The target is a DUF4299 family protein from an unclassified Campylobacter: MSVVFKIKNKKKFFGYESVLNVAQALEILPGLEQFNFDENDPAFNKQKFYSFKIPKDGYLFLGIRGVSGRGFELRYDAGSKSYEIRILTPSAKSDWETGLEYISNLALRLGSSITADINEEIYDSQSVLKFDYQKDILFGLKGIQSELANSDEESINEGLIRAFAINSKMIDEILSSSDPVAKFSKLMVESQC

The starting design is a 63-residue minibinder: MTDDEVQDGKILARFLLNTIRKDLLEEFKRKGWIKKLKDYEALKAAIDGILNAIKAFLLSKLS

The predicted pose of the binder on its target:
Amino acid sequence: MSVVFKIKNKKKFFGYESVLNVAQALEILPGLEQFNFDENDPAFNKQKFYSFKIPKDGYLFLGIRGVSGRGFELRYDAGSKSYEIRILTPSAKSDWETGLEYISNLALRLGSSITADINEEIYDSQSVLKFDYQKDILFGLKGIQSELANSDEESINEGLIRAFAINSKMIDEILSSSDPVAKFSKLMVESQC
Amino acid sequence: MTDDEVQDGKILARFLLNTIRKDLLEEFKRKGWIKKLKDYEALKAAIDGILNAIKAFLLSKLS
Repeated sequence: MSVVFKIKNKKKFFGYESVLNVAQALEILPGLEQFNFDENDPAFNKQKFYSFKIPKDGYLFLGIRGVSGRGFELRYDAGSKSYEIRILTPSAKSDWETGLEYISNLALRLGSSITADINEEIYDSQSVLKFDYQKDILFGLKGIQSELANSDEESINEGLIRAFAINSKMIDEILSSSDPVAKFSKLMVESQC
Repeated sequence: MTDDEVQDGKILARFLLNTIRKDLLEEFKRKGWIKKLKDYEALKAAIDGILNAIKAFLLSKLS
């Protein structure tokens, strides 16, 4: 379960601008890191990886260490000449805030509008920042509660670094709290520390 | 193949295999095969082992 935002690449006289490389993608938002590769691995070739174009047959996993829980995914769809940003449902409040700021900054750089797969609205770099992500988080939490009802199973919520498991007792405590979105967000981010 | 082409191939293969791993784990969750964290971790480790073997084979063909 997720929301996917699409942003068309910038046109030029013939065709479209070059697809951003990893280094350029990271520069869109200060403090952003990639989580596809362990950069401390001695076999990791940072210069080569950072020069690689955003993939169409995979996803770049992005987030801010200590801030993000699940982060967001970035790919380039060659068929539609568009960047796609995927934010999982549910994600932490901070994942939405960083993801929407990223989408806003990228759209502004490209001079393009933004669409989301969950509705028919067209956003710009300002209006996308008002996307109702608290509704999306709450929808995801209620879905988890329904899935786990009368069960000893767990909901597995992958983060940038490790999975976060939620059992029936935990989801009931989250949803009965005064601010379920804030409580889930804190736990999701803390699980990545 | 040049050294640059070999490195490009390694990066492309890594992105493709990361996507395959993610898609497999999502499908296993949809099928109800992952019920607890231990199931997720066991399946992820098994998939990673298989994908590492495939990567090693592909890299042997690039050198």

The site pairs a hydrophobic patch, around target F37, F49, F52 and P55, with charged residues including K48, R86 and the acidic loop from D152 to E154. The binder lays its first helix across the patch, while its connecting loop and second helix meet the acidic loop and the strands beside it.

All structures and outcomes here are computational predictions, and none has been confirmed by experiment. Each round starts from the running best, and changes carry forward only when they improve on it.

## Round 1: I34G+K35R

As a result of I34G+K35R, predicted affinity is lost. In the binder's loop, arginine keeps lysine's salt bridge to target E153, and position 34 only grazes target I156 either way. Elsewhere, contacts rearrange, and binder E26 and K29 lose their salt bridges. Glycine may loosen the loop, but the effects of the two changes cannot be separated.

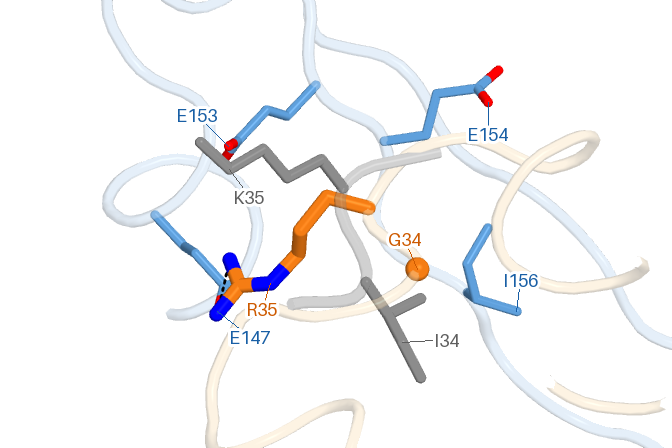
I34G+K35R near target E153, E154 and I156, with old side chains in gray, new ones in orange and target residues in blue. These views use one predicted model apiece and draw its polar contacts as dashes; the discussion ignores those that don't recur across predictions.

## Round 2: F15A

For F15A, predicted affinity points sharply down. Binder F15 reaches from the first helix to target N36, F49, P55 and L60, whereas alanine meets only F37. A methyl group probably leaves much of this hydrophobic patch uncovered.

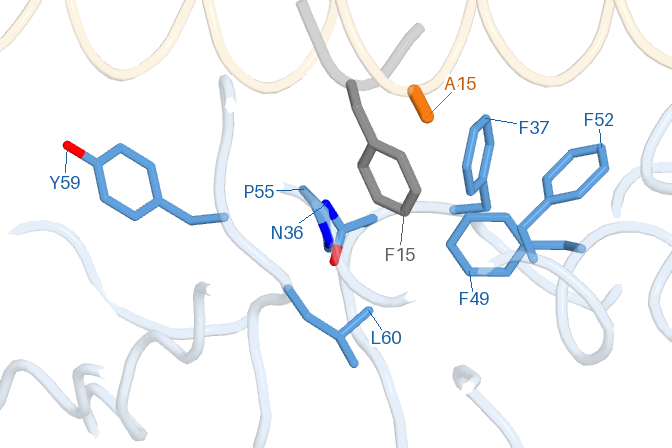
F15A with target N36, F37, F49, P55 and L60.

## Round 3: I11L

The I11L variant is predicted to bind better, and it becomes the running best. Leucine keeps this first-helix position's contacts with target K48, F49 and F52 and adds F37 and F44. Nearby, binder L12 settles against target P55. Leucine branches farther from the backbone than isoleucine, which may suit both the helix and the aromatic surface.

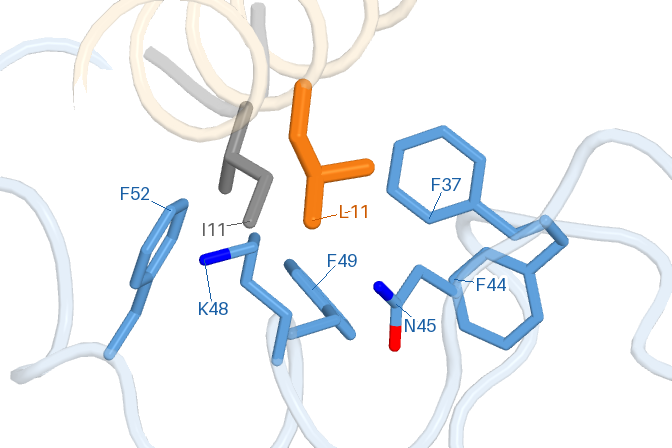
I11L with target F37, F44, K48, F49 and F52.

## Round 4: T19A

Set against the running best, T19A is judged worse in modelled binding. Binder T19 rests against target G58 and Y59, which the smaller alanine hardly reaches. Binder L12 also loses target P55, suggesting a looser fit for the first helix in this variant.

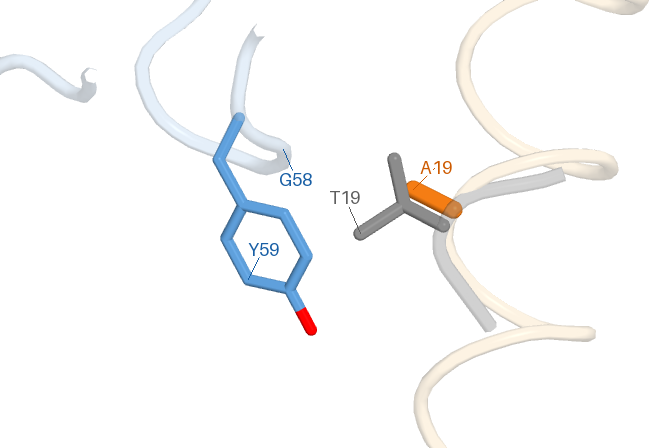
T19A beside target G58 and Y59.

## Round 5: R14F

R14F brings a loss of predicted affinity. From the first helix, arginine forms a salt bridge with target D41 and a hydrogen bond to the backbone of A43. Phenylalanine can make neither. It stays against target F37 and adds N36, apparently too little compensation here.

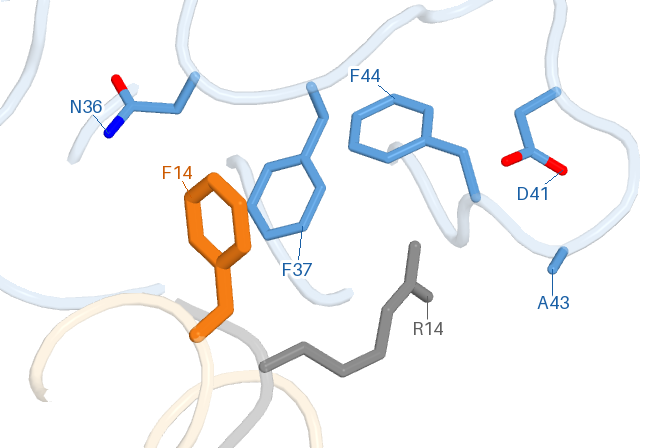
R14F with target N36, F37, D41 and A43.

## Round 6: L11P+L37N

The computed affinity reading for L11P+L37N is far down. The variant cannot be placed reliably on the target, so its contacts are unknown. Proline probably disrupts the helix where binder L11 meets the aromatic patch, and asparagine puts a polar group where binder L37 touches target I156. Either could be responsible.

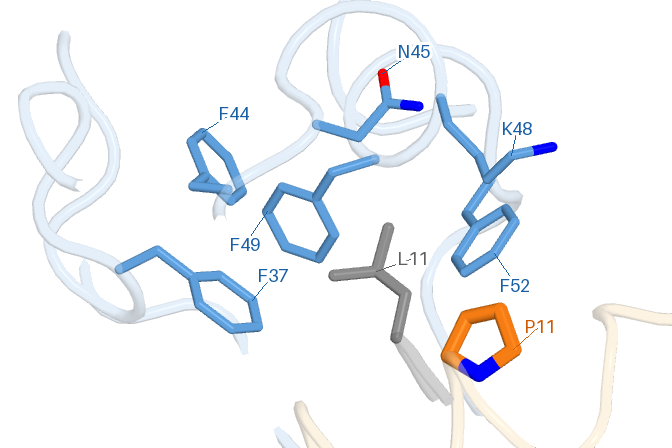
L11P, with the variant laid onto the earlier design's pose, near target F37, F44, F49 and F52.

## Round 7: R14F+T19A+L59F

With R14F+T19A+L59F, the interface is expected to bind better, and all three changes join I11L in the running best. Binder F14 lies against target F37 and A43, A19 touches target Y59, and binder L12 and F15 both gain target F52. Binder position 59, on the second helix, has no lasting target contact before or after.

R14F and T19A each fare worse alone, so context matters. L59F might adjust how the helices sit together, or the other two changes might suit each other. The contacts do not settle the question.

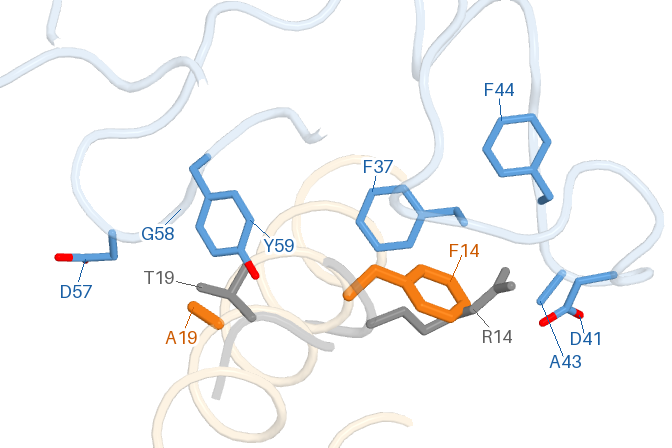
R14F and T19A with target F37, D41, A43 and Y59.

## Round 8: E26G+K55I

Compared with the running best, E26G+K55I has far worse predicted binding. Glycine removes the first helix's salt bridge to target R86. On the second helix, position 55 goes from grazing target D41 to leaning on F37. The binder shifts, and its D8 loses the salt bridge to target K48. Both the lost charge pair and the new hydrophobic contact could drive that movement.

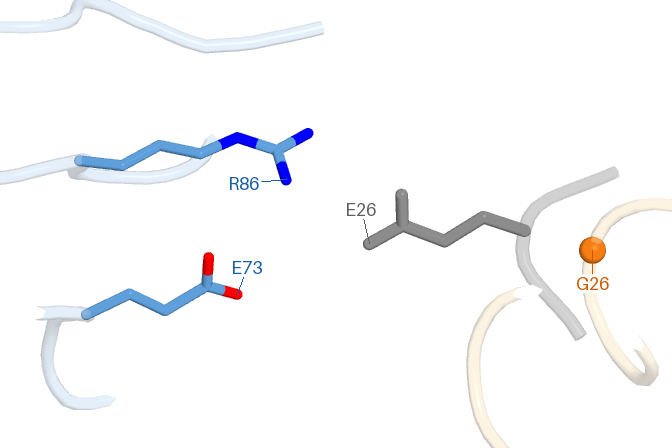
E26G beside target E73 and R86.

## Round 9: E26K

As a result of E26K, modelled affinity falls. The reversal replaces a salt bridge to target R86 with a positive charge close to that arginine, and binder K35 loses its bridge to target E153. Although glutamate here sits near the like-charged target E73, its attraction to R86 seems to outweigh the cost.

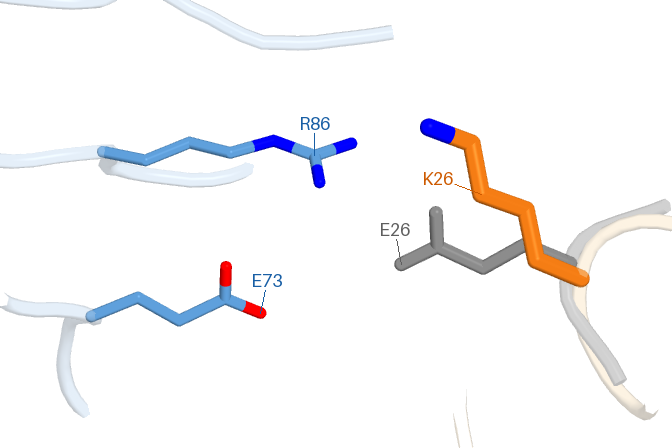
E26K beside target E73 and R86.

## Round 10: Q7L+F15V+K35Y

For Q7L+F15V+K35Y, the affinity prediction is steeply down, and no dependable bound arrangement emerges. In the running best, binder Q7 touches target K48, F15 covers the hydrophobic patch, and K35 pairs with target E153. Shrinking F15 is a plausible cause given F15A, but the other changes may contribute.

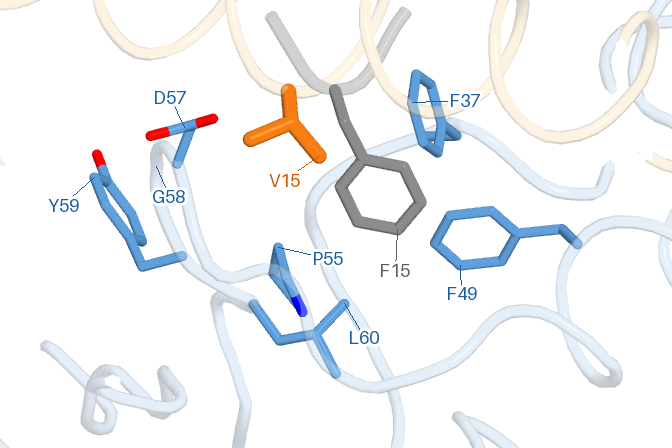
F15V with target F37, F49, P55 and L60.

## Round 11: F15M+E26K

The F15M+E26K variant is predicted to bind far worse. Methionine retains target F37, F49 and P55 but misses F52 and L60, while lysine again faces target R86. The drop exceeds that of E26K alone, suggesting that a flexible hydrophobic chain is a poor substitute for the broad ring.

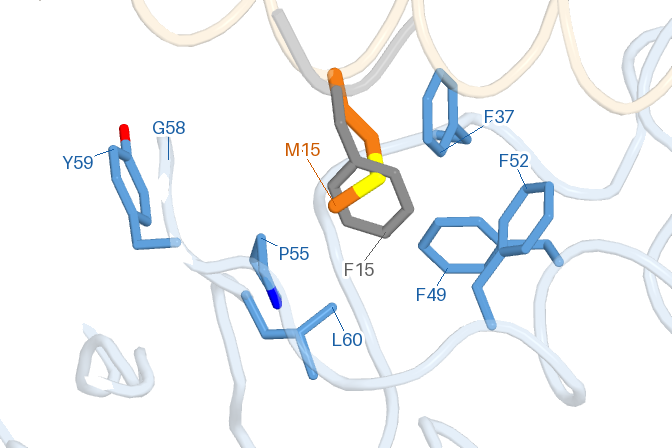
F15M with target F37, F49, F52, P55 and L60.

## Round 12: E26W+K35H+K36H

Next to the running best, E26W+K35H+K36H is judged much weaker in computed binding. Tryptophan only brushes target R86. The loop histidines hydrogen-bond to target E153 and the backbone of D152, but the lysines' salt bridges are gone. Histidine is mostly uncharged at neutral pH, so lost charge pairing at all three positions is a likely explanation.

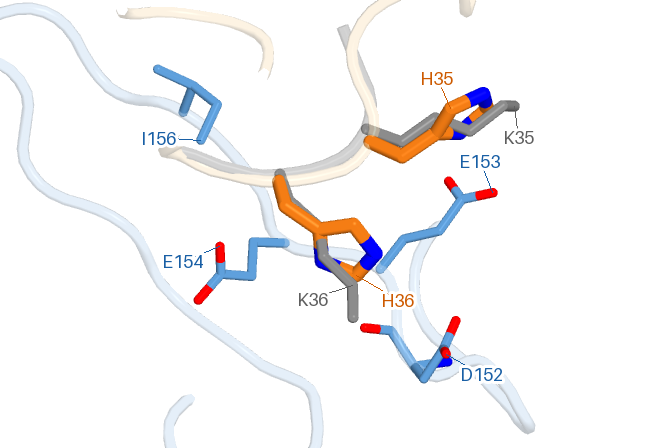
K35H and K36H with target D152, E153 and E154.

## Round 13: F15N+L16Y+A19R

With F15N+L16Y+A19R, a great deal of predicted affinity is lost. The small, polar asparagine only skims the patch that binder F15 covers, and tyrosine loses L16's faint contact with target D57. Arginine trades alanine's contact with target Y59 for a hydrogen bond to the backbone of D57. The result fits the need for a ring at position 15 without isolating it.

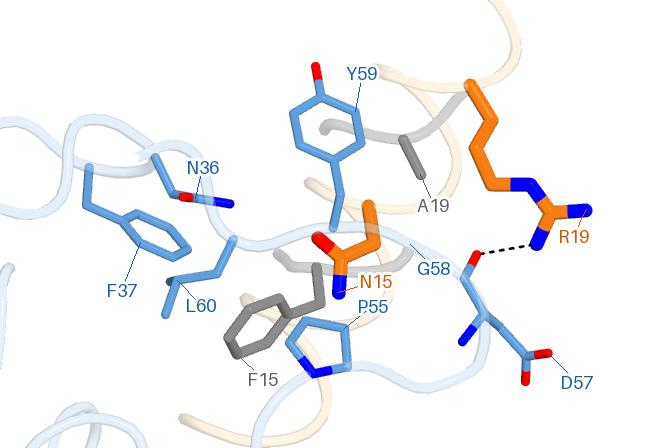
F15N and A19R with target P55, D57, Y59 and L60.

## Round 14: N18S

Expected affinity goes down for N18S. On the first helix, binder N18 hydrogen-bonds to both the side chain and the backbone of target N36 and rests against F37. Serine just grazes target N36 and Y59. It is polar too, but probably too short to stand in for the amide.

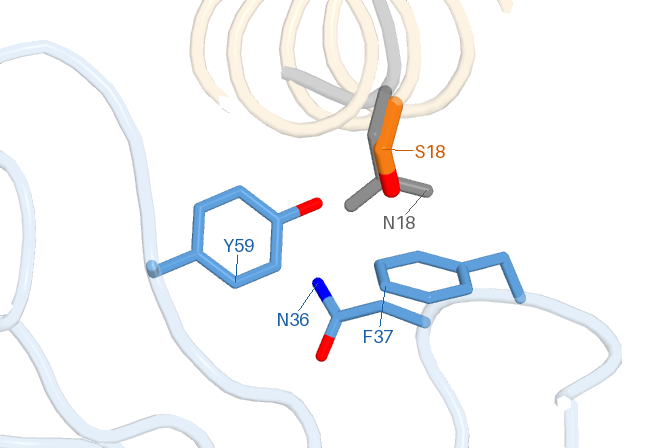
N18S with target N36, F37 and Y59.

## Round 15: E26I

For the E26I variant, the modelled interface binds far worse. Isoleucine gives up the salt bridge to target R86 and finds no steady partner, while binder F15 and N18 lose touch with target F37. Together with E26K, this suggests that the charge pair helps hold the first helix in place.

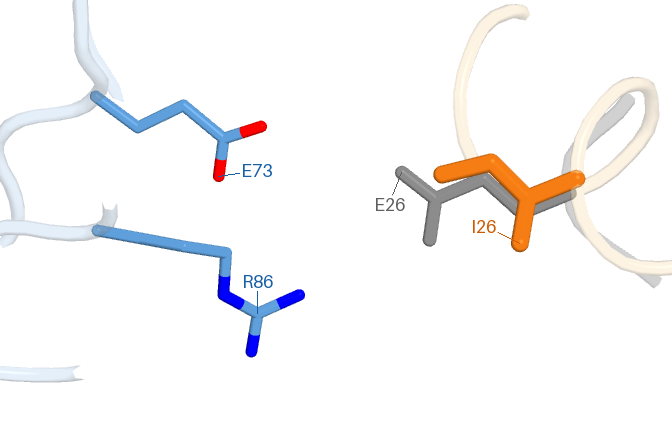
E26I beside target E73 and R86.

## Round 16: A13V+R21K

Weighed against the running best, A13V+R21K has better predicted binding, and both changes are kept. Neither first-helix position contacts the target consistently, before or after. Elsewhere, binder Q7 gains target N45, L12 regains P55, and F14 reaches F44. The benefit looks indirect, and the contacts do not reveal which change produces it.

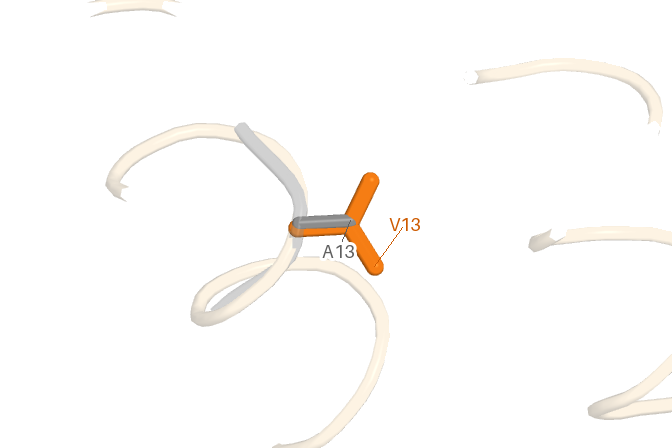
A13V, with no target residue close enough to be drawn.

## The resulting design

The overall best carries I11L+A13V+R14F+T19A+R21K+L59F: MTDDEVQDGKLLVFFLLNAIKKDLLEEFKRKGWIKKLKDYEALKAAIDGILNAIKAFLFSKLS

It is predicted to bind far better than the starting design, and its interface is modelled with confidence.

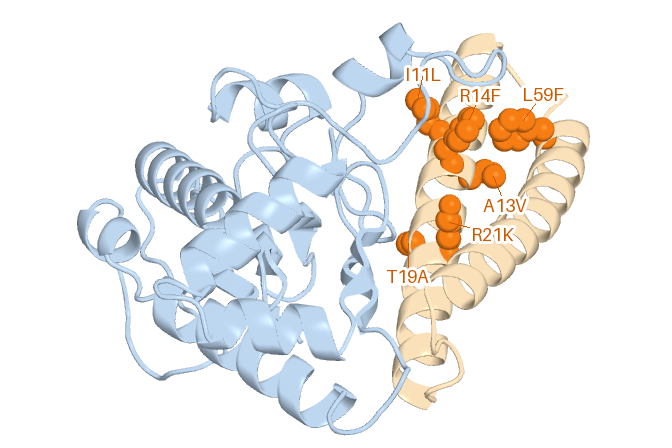
The whole final complex, with the target in pale blue, the binder in pale orange and side chains that differ from the start as orange spheres.

## What this target wants

The predictions favor a hydrophobic helix face against the target's aromatic patch, with leucine at binder position 11 and phenylalanine at 15, supported by L12. Beside that face, they favor asparagine at 18 for hydrogen bonding to target N36. Binder F14 and A19 come out ahead only when introduced together with F59, and V13 and K21 are supported only as a pair.

Around the patch, the predictions favor complementary charges. The clearest case is glutamate at binder position 26, opposite target R86. The best design also sets binder D4 and D8 against target K48, and binder K22, K29, K35, K36 and K55 against target E73, E158, E153, D152 and D41 respectively, though none of these is tested alone.

The predictions argue against shrinking or replacing the ring at binder position 15, shortening N18, and removing or reversing the charge at 26. On the weaker evidence of combined changes, they also discourage proline in the first helix, a polar residue at 37 and uncharged replacements for the loop lysines.